Redesigning an antibody against a nucleoid-associated protein

The target was nucleoid-associated protein DCK95_05025, from Anaerolineae: MARGQKGLMDSENLMGQMREMQEHLKVAQKELEKEEISADVRGGAIKITFTGAQECKSVEIDPELLKTLDAAALEGLMMDVINKGLDRVRKHTMKKLGPISGMGR

The starting binder was an antibody Fv: VH: DVKLVESGGGLVKLGGSLKLSCAASGFTFRERRMSWVRQTPEKRLELVATIWYKGSPPYHPDTMKGRFTISRDNAKNTLYLQMSSLKSEDTALYYCARYGEGYTTPLAYWGQGTTLTVSS VL: DVVMTQTPLSLPVSLGDPASISCRSSQSLLDSDDDTYLHWYLQKPGQSPKLLIYKVSERFSGVPDKFSGSGSGTDFTLKISRVEAEDQGVYFCSQYLDDLTTFGGGTKLEIK

Structure prediction before any mutation:
């Protein structure tokens, strides 16, 4: 019990501020889980969609593109579009959560 | 031959709603991305929405988000645009458009358009 | 949003003369796949837009070779080697980057 009366009051205010921040983060994270972030390659011929929680929701591939690809070429395009999508999710998450938490600093 | 025929345009009051349709033929509809593009009275072209083949979320520009919903019925070869909370700036000629044969080819086939007029 | 600026807004041309239309973007259109999705359309009077050129310089099927596109980054040009009456109309550039398509304001080409 090394803290005086003023120190105890400051701790209660800090806990209240932390609780409000945690509530805002919880709301923002729930919004992220519902949000869908897409990326594409080849002018939209392959489109991948993630949630803000990084769950892959869909992959759509142009059927005409598939006729022109072997496995190695498709693997390269999929790696590109997956990484592009994950980068977009990361940037979106930082944009949404960074102001609330300051954790993205 | 690719054929796109828009319908459902008309005169609507501010804040009203309207659903546009586009009948498609001459290609395998379920395999093609589709868009709605509008042309304002000032002749500017604006993307309204894009929809992919199946379950991917459609794309809407921020100015139309929440008011406009693109959808498709692949069994009926029909594209739709549900519009609500209409504003005067939504007055335009609305085109149904299909992406081209090459997977990098943009909007290559356009219908004749259907006119929406929003009045006060 | 990527803003596309076309010049000139109006382009009167003598029959048989060349024409040149400029399109400038507010940011580089070079995509992560090393392609540039910059396109040109012609809307003839009373008609819907028709695709002329895609990916900067690729002519769409049936487009005569008098139409050529060039450019990179933020600056793009459509050239018409010899203008004929059937080339009259409004020319639009457009871009695709990150799911968004935006169009230029148009250039009206007329035979003077």
């Amino acid at each position: 019990m090394a803290r005086g009366q003023k120190g105890l009051m400051d701790s209660e205010n800090l806990m209240g501020q932390m609780r409000e921040m945690q509530e805002h983060l919880k709301v923002a994270q729930k919004e992220l889980e519902k949000e869908e972030i897409s990326a594409d390659v080849r002018g939209g011929a392959i489109k991948i969609t993630f949630t803000g929680a990084q769950e892959c929701k869909s992959v759509e591939i142009d059927p005409e593109l598939l006729k022109t690809l072997d496995a190695a070429a498709l693997e390269g395009l999929m790696m590109d579009v997956i990484n592009k999508g994950l980068d977009r999710v990361r940037k979106h998450t930082m944009k949404k959560l960074g102001p609330i938490s300051g954790m993205g600093r | 031959d690719v054929k796109l025929v828009e319908s459902g345009g008309g005169l609507v009051k501010l804040g009203g709603s309207l659903k546009l349709s586009c009948a498609a033929s001459g290609f395998t509809f379920r395999e093609r991305r589709m868009s709605w593009v509008r042309q304002t009275p000032e002749k500017r072209l604006e993307l309204v929405a894009t929809i992919w083949y199946k379950g991917s979320p459609p794309y809407h520009p921020d100015t139309m988000k929440g008011r406009f919903t693109i959808s498709r019925d692949n069994a009926k070869n029909t594209l739709y645009l549900q519009m609500s909370s209409l504003k005067s700036e939504d007055t335009a000629l609305y085109y149904c458009a299909r992406y081209g044969e090459g997977y990098t080819t943009p909007l290559a086939y356009w219908g004749q358009g259907t006119t929406l007029t929003v009045s006060s | 949003d990527v803003v596309m600026t076309q010049t000139p807004l109006s382009l009167p041309v003598s029959l048989g003369d060349p024409a040149s239309i400029s399109c400038r973007s507010s940011q580089s259109l070079l995509d992560s796949d090393d392609d540039t999705y910059l396109h040109w359309y012609l809307q003839k009077p009373g008609q819907s837009p028709k695709l002329l050129i895609y990916k900067v310089s690729e002519r769409f099927s049936g487009v005569p070779d008098k139409f050529s596109g060039s450019g990179s980054g933020t600056d793009f040009t459509l050239k018409i080697s010899r203008v004929e009456a059937e080339d009259q109309g409004v020319y639009f550039c457009s871009q695709y980057l990150d799911d968004l398509t935006t169009f230029g304001g148009g250039t009206k080409l007329e035979i003077k």

The site lay on the target's strands around Asp40, Lys47 and Glu60, the loop from Arg42 to Gly44, and helices bearing Glu64, Lys84 and Arg88. Binder residues carry HC or LC, for heavy or light chain, and unprefixed residues belong to the target. Numbering is sequential along each chain. All structures and binding effects here were computed, and none were measured.

Each step altered the incumbent, the best design so far. At the outset, the only steady contact was a salt bridge from LC Asp31 to Lys84.

The first step combined HC Arg32Asn and LC Tyr37Leu, in each chain's first binding loop. Neither original residue touched the target steadily. By the model's reckoning, the variant was a weaker binder. It could not be placed reliably, so the contacts offered no explanation.

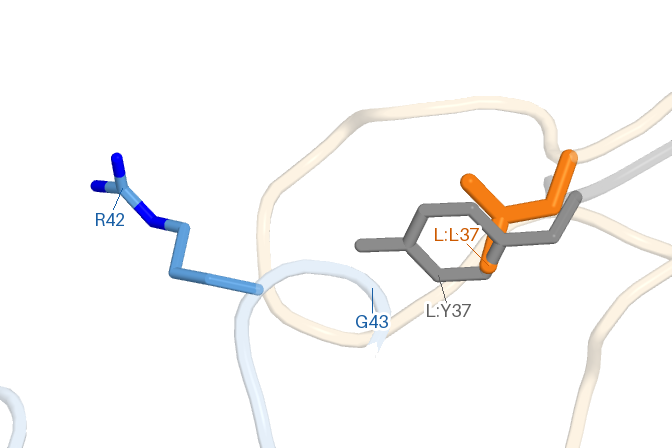
LC Tyr37Leu near Arg42 and Gly43, with the old side chain gray, the new one orange and target residues blue. The close-ups each come from a single predicted structure, whose polar contacts are dashed; the text follows the consensus of the predictions, so the two can differ.

Next came HC Ser56Tyr, at a CDR-H2 position without steady contact, and LC Asp31Lys, at the salt bridge to Lys84. The predicted verdict was strongly destabilizing for binding. No dependable pose emerged. A lysine facing Lys84 would plausibly turn attraction into repulsion, though the tyrosine may also have cost something.

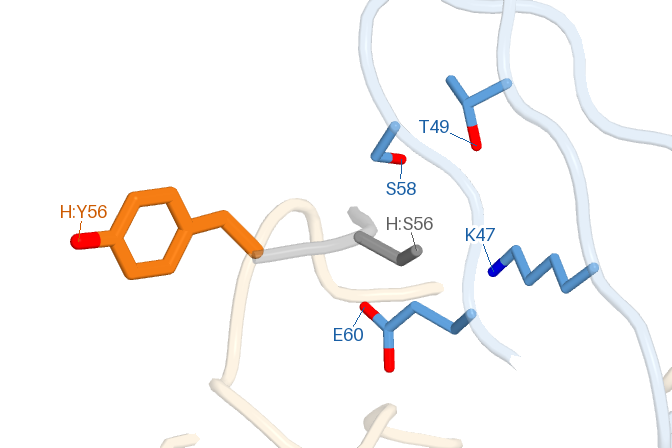
HC Ser56Tyr, laid onto the earlier design's pose, near Lys47, Thr49, Ser58 and Glu60.

HC Tyr53Arg and HC Pro57Asn replaced two CDR-H2 residues that had no steady partners. Here is what they did in the model: they raised affinity, and the variant became the incumbent. HC Arg53 rested against Pro63, while HC Asn57 met Thr49 and hydrogen-bonded to Lys47 through its backbone. Elsewhere, LC Tyr37 reached Arg42 and LC Asp98 paired with Lys84. Removing proline frees a backbone NH and relaxes a loop, which may have helped it fit the strand.

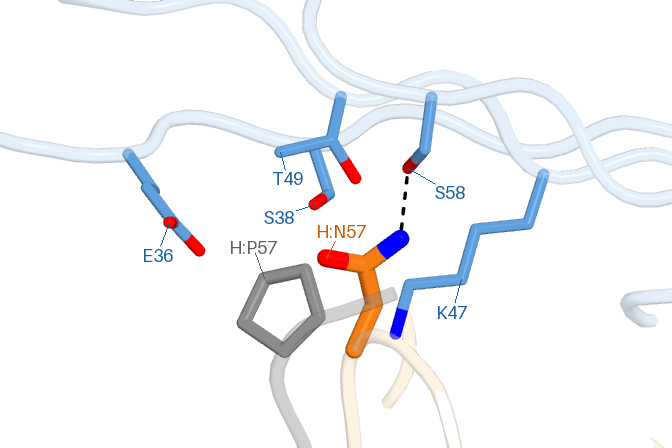
HC Pro57Asn beside Glu36, Ser38, Lys47, Thr49 and Ser58.

HC Asn57Thr then altered that new contact, alongside LC Asp98Tyr, which removed a CDR-L3 aspartate bridging to Lys84 and Arg88. Predicted affinity went down sharply. The threonine kept the asparagine's contacts, and the tyrosine lay against Arg88 with a backbone hydrogen bond. However, the salt bridges were gone, and HC Lys54 lost its backbone bond to Glu60, suggesting a disturbed CDR-H2.

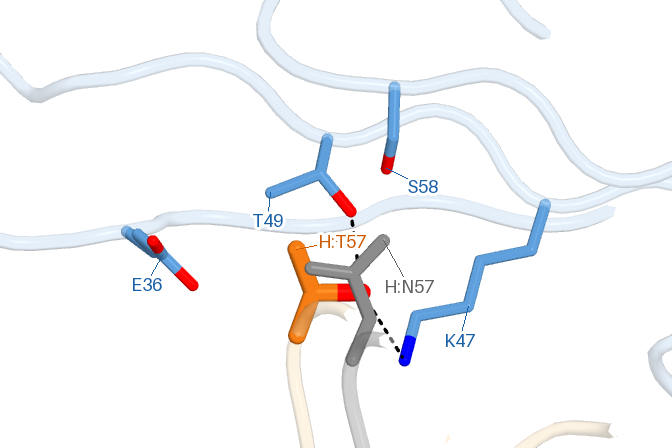
HC Asn57Thr among Glu36, Lys47, Thr49 and Ser58.

LC Asp98Gln removed the same salt bridges, this time with LC Asp99Glu, whose aspartate sat close to the like charge of Asp40. The calculation gave tighter binding, and both changes were carried forward. LC Gln98 hydrogen-bonded to the backbone of Asp40, while LC Glu99 bonded to Asp40 through its own backbone and formed a salt bridge with Lys47. The longer side chain probably moved its charge away from Asp40. The bridges from LC Asp98 were evidently dispensable.

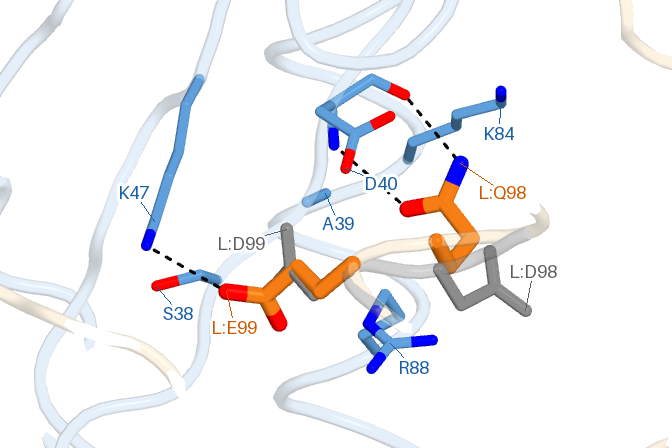
LC Asp98Gln and LC Asp99Glu with Ser38, Ala39, Asp40, Lys47, Lys84 and Arg88.

HC Tyr103Asn and LC Tyr37Asp took away two aromatic rings. HC Tyr103, in CDR-H3, had hydrogen-bonded to Arg42 and lain across Ala45, Asp62, Glu64 and Leu65. LC Tyr37 had covered Arg42 and Gly43, bonding to the latter's backbone. The pair likely disfavored complex formation severely. The pose became uncertain, perhaps because too little was left to cover the target's loop.

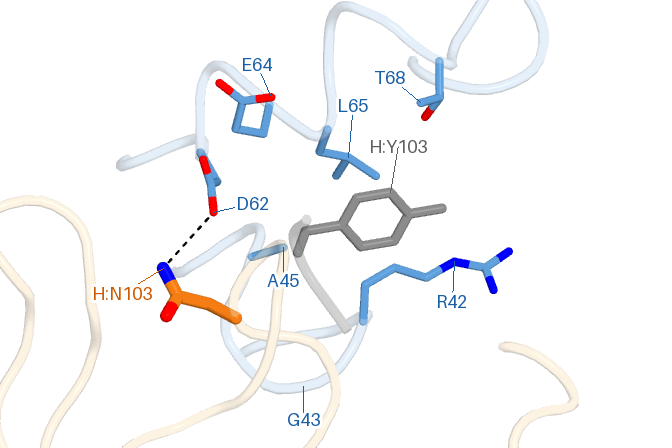
HC Tyr103Asn near Arg42, Gly43, Ala45, Asp62, Glu64, Leu65 and Thr68.

The following step joined HC Arg33Gln to HC Ser56Arg. The arginine had bonded to the Gly43 backbone and leaned on Gly44, while the serine only grazed Ser58 and Glu60. The model judged this a much weaker binder. HC Gln33 scarcely reached Gly44. HC Arg56 gained a salt bridge with Glu36, but HC Trp52 left Glu60 and HC Lys54 lost the Val59 backbone. New charge pairing apparently could not repay a looser hold on loop and strand.

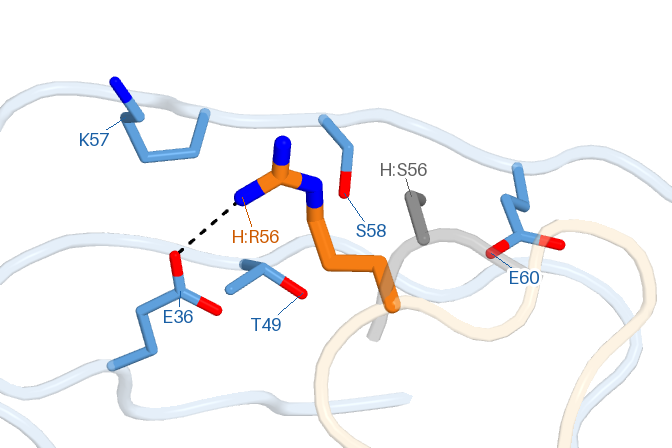
HC Ser56Arg with Glu36, Thr49, Lys57, Ser58 and Glu60.

HC Tyr103Thr shrank the broad CDR-H3 contact, and LC Gln98Phe replaced the glutamine bonded to the Asp40 backbone. The computed verdict was roughly neutral, so the incumbent stayed. The threonine kept only Glu64 and Leu65, and the phenylalanine lay against Lys84. CDR-H2 gained backbone bonds to Glu60 and Lys47, which may have offset the losses.

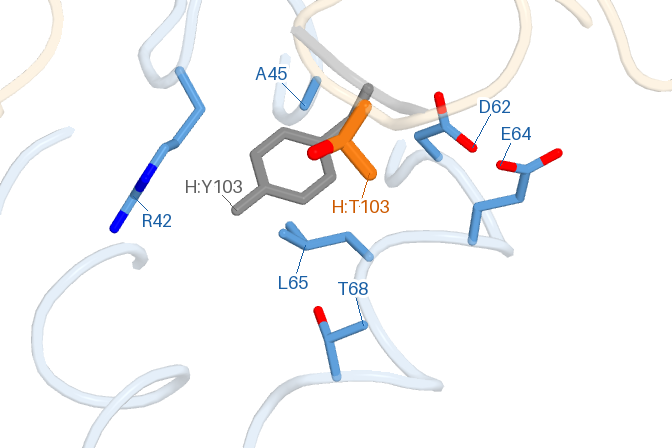
HC Tyr103Thr near Arg42, Ala45, Asp62, Glu64, Leu65 and Thr68.

HC Arg33Lys and LC Tyr37Asp changed two residues that both bonded to the Gly43 backbone. In the prediction, they lowered affinity greatly. No trustworthy pose remained. Lysine keeps arginine's charge but lacks its flat hydrogen-bonding group, although the aspartate, shared with an earlier steep fall, could have been responsible alone.

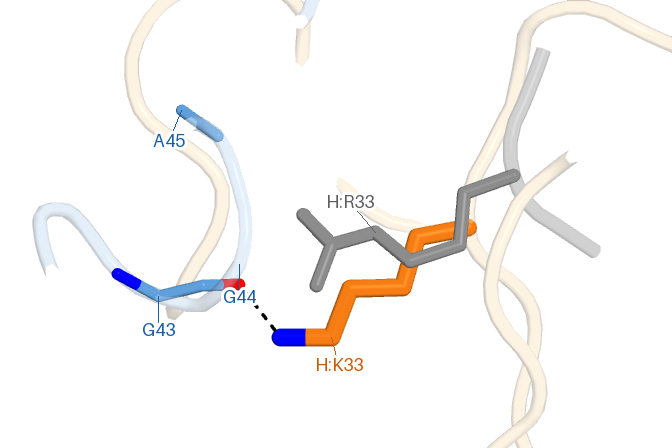
HC Arg33Lys beside Gly43, Gly44 and Ala45.

HC Trp52Tyr replaced a ring that bonded to the Gly44 backbone and lay against Lys47 and Glu60, while HC Tyr103Lys replaced the tyrosine spanning Arg42 to Leu65. Predicted affinity went down. HC Tyr52 kept the packing without the bond, and HC Lys103 touched only Leu65. HC Lys54 lost its bonds to Val59 and Glu60, which seemingly outweighed new light-chain contacts with Arg42 and Asp80.

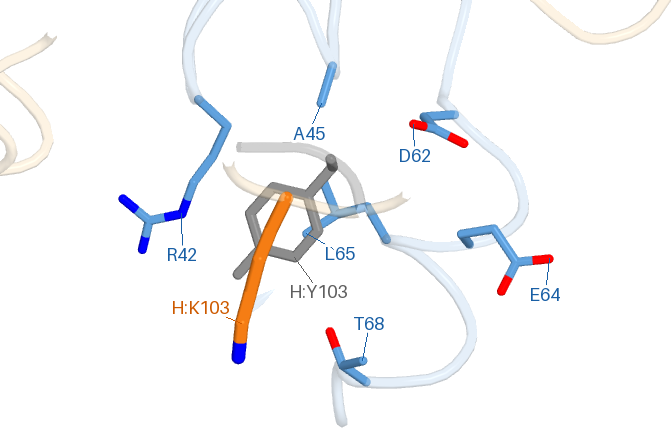
HC Tyr103Lys near Arg42, Ala45, Asp62, Glu64, Leu65 and Thr68.

HC Tyr103Gly and LC Glu99Gly removed two side chains entirely, the same tyrosine and the glutamate paired with Lys47. Binding was computed to be tighter, making this the incumbent. Both glycines merely brushed the target, but HC Arg53 gained a backbone bond to Glu60, and HC Ser56 gained such bonds to Lys47 and Glu60. Less bulk or more flexibility may have let CDR-H2 settle in, though neither glycine could be credited alone.

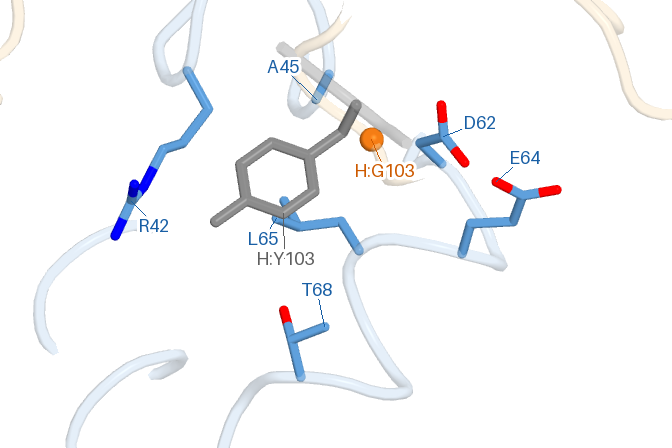
HC Tyr103Gly near Arg42, Ala45, Asp62, Glu64, Leu65 and Thr68.

HC Trp52Tyr returned with HC Asn57Ala. The tryptophan still touched Gly44, Lys47 and Glu60, and the asparagine now lay against Glu36 and Thr49 and bonded to Ser38 and Lys47. The changes likely disfavored the complex strongly. The tyrosine kept only Lys47, the alanine hardly engaged, and HC Arg53 lost Glu60 and Pro63. These smaller residues probably left the loop poorly supported.

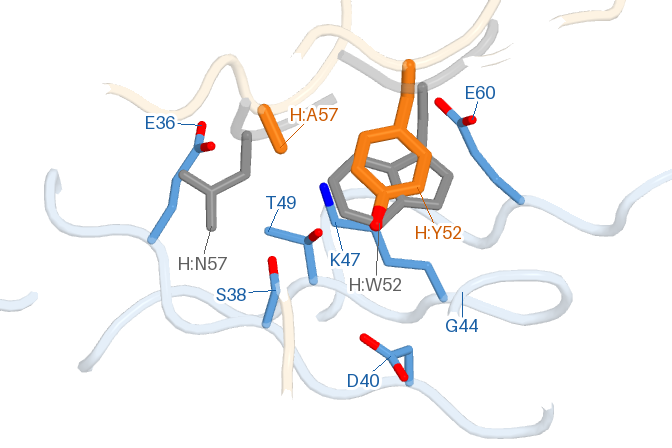
HC Asn57Ala and HC Trp52Tyr with Glu36, Ser38, Asp40, Gly44, Lys47, Thr49 and Glu60.

The same positions were then tried as HC Trp52Tyr and HC Asn57Ser. By the model's estimate, this was a far weaker binder than the incumbent. The tyrosine reproduced the tryptophan's contacts, and the serine bonded to Glu36 and Lys47 but missed Ser38 and Thr49. HC Arg53 and HC Lys54 lost bonds along Val59 to Ile61, so the cost seemed to spread to the neighbors.

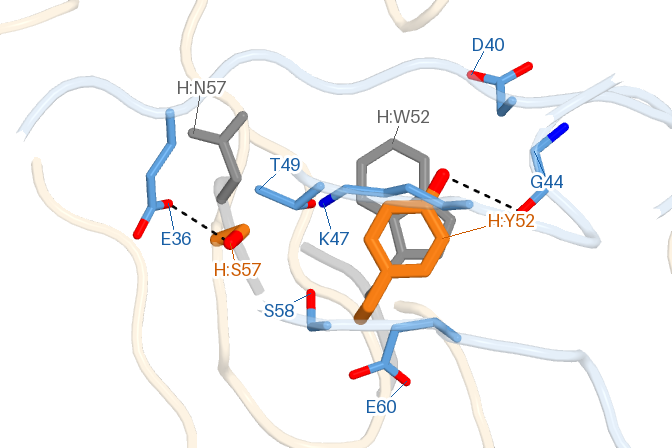
HC Asn57Ser and HC Trp52Tyr with Glu36, Asp40, Gly44, Lys47, Thr49, Ser58 and Glu60.

HC Ser56Lys replaced a serine now bonded to Lys47 and Glu60, and LC Gly99Arg filled a position that only skimmed Asp40. The predicted effect was destabilizing. The lysine kept just the backbone bond to Lys47, the arginine approached the positive Arg88, and HC Arg53 lost Glu60 and Ile61. Both crowding and repulsion were plausible causes.

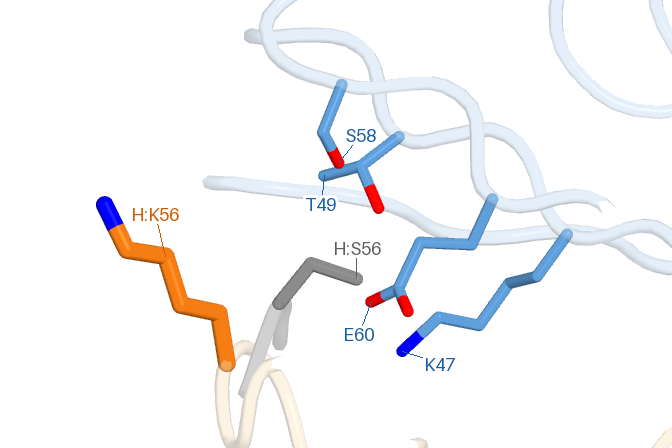
HC Ser56Lys beside Lys47, Thr49, Ser58 and Glu60.

HC Arg53Leu and LC Tyr37Phe stripped away polar groups. The arginine had touched Pro63 and bonded to Glu60 and the Ile61 backbone, while the tyrosine held Arg42 and Gly43. Modelled affinity dropped steeply. The leucine retained only its backbone bond to Glu60, and the phenylalanine stayed in place without bonding to Gly43. Nonpolar side chains cannot satisfy the target's exposed backbone, which probably mattered.

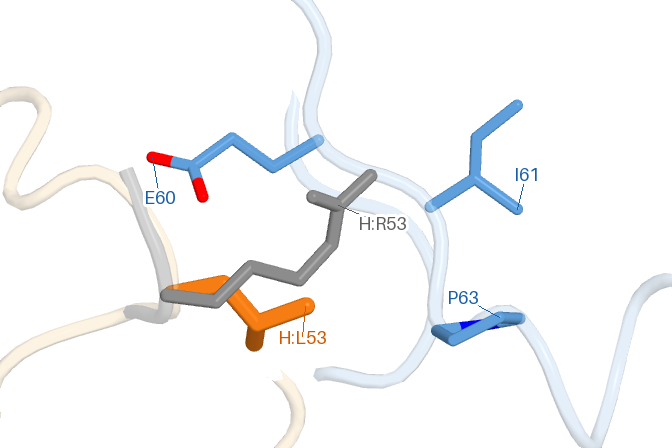
HC Arg53Leu with Glu60, Ile61 and Pro63.

HC Asn57Thr revisited the asparagine spanning Glu36, Ser38, Lys47 and Thr49, with LC Gln98Arg at the contact to Asp40. Predicted affinity fell. The threonine bonded to Lys47 and Thr49 but gave up Glu36 and Ser38, the arginine made only glancing contact, and HC Ser56 loosened from Glu60. Threonine's shorter, branched shape may have suited the strands less well.

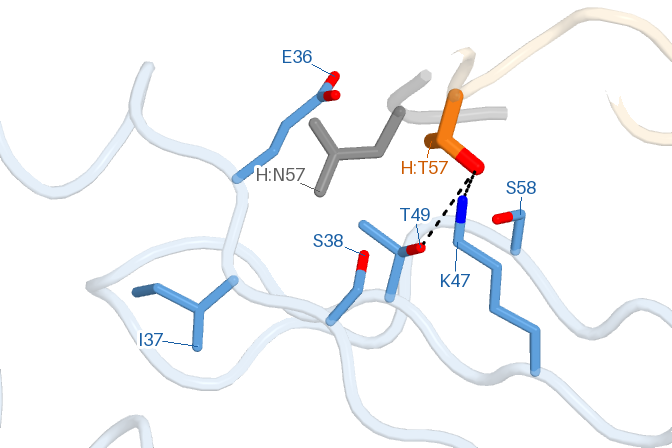
HC Asn57Thr among Glu36, Ile37, Ser38, Lys47, Thr49 and Ser58.

LC Tyr96Arg replaced a CDR-L3 ring that bonded to Asp40 and covered Gly43 and Gly44, while LC Gly99Val enlarged the glycine near Asp40. The computation gave much weaker binding. The arginine formed a salt bridge with Asp40 and bonded to Gly43 but left Gly44, and the valine added nothing evident. CDR-H2 lost bonds along Val59 to Ile61, suggesting that the antibody had shifted.

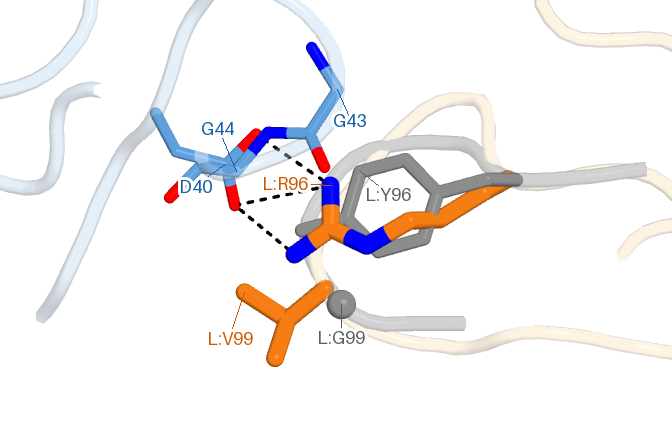
LC Tyr96Arg and LC Gly99Val with Asp40, Gly43 and Gly44.

The best design overall came from the double-glycine step. It carried HC Tyr53Arg, HC Pro57Asn, HC Tyr103Gly, LC Asp98Gln and LC Asp99Gly, and was predicted to bind far better than the start, with a confidently modelled interface.

Its sequence was: VH: DVKLVESGGGLVKLGGSLKLSCAASGFTFRERRMSWVRQTPEKRLELVATIWRKGSNPYHPDTMKGRFTISRDNAKNTLYLQMSSLKSEDTALYYCARYGEGGTTPLAYWGQGTTLTVSS VL: DVVMTQTPLSLPVSLGDPASISCRSSQSLLDSDDDTYLHWYLQKPGQSPKLLIYKVSERFSGVPDKFSGSGSGTDFTLKISRVEAEDQGVYFCSQYLQGLTTFGGGTKLEIK

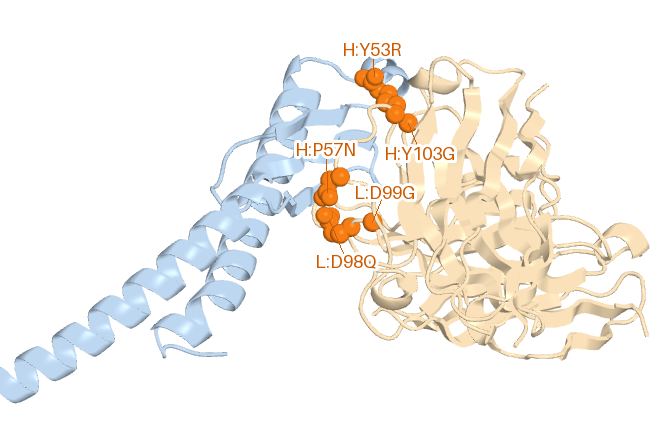
The final complex, with the target pale blue, the binder pale orange and side chains that differ from the start as orange spheres.

Because changes always came in pairs, lessons about single positions remain inferences. Above all, the predictions favored a CDR-H2 bonded closely to Lys47 and the stretch from Val59 to Ile61. That meant a large ring at HC Trp52, long hydrogen-bond donors at HC Arg53 and HC Lys54, a small polar HC Ser56, and an amide at HC Asn57.

At Asp40 and the glycine-rich loop, they favored HC Arg33, LC Tyr37 and LC Tyr96, which combine flat surfaces with hydrogen bonding, plus a neutral LC Gln98. Around the rim, LC Asp31 paired with Lys84, LC Asp35 with Arg42, and HC Arg32 with Glu64. Glycine served well at HC 103 and LC 99.

The predictions argued against bulk at HC 56, positive charge facing Lys84 or Arg88, and any side chain, even one offering a new salt bridge, that pulled CDR-H2 away from the target's strands.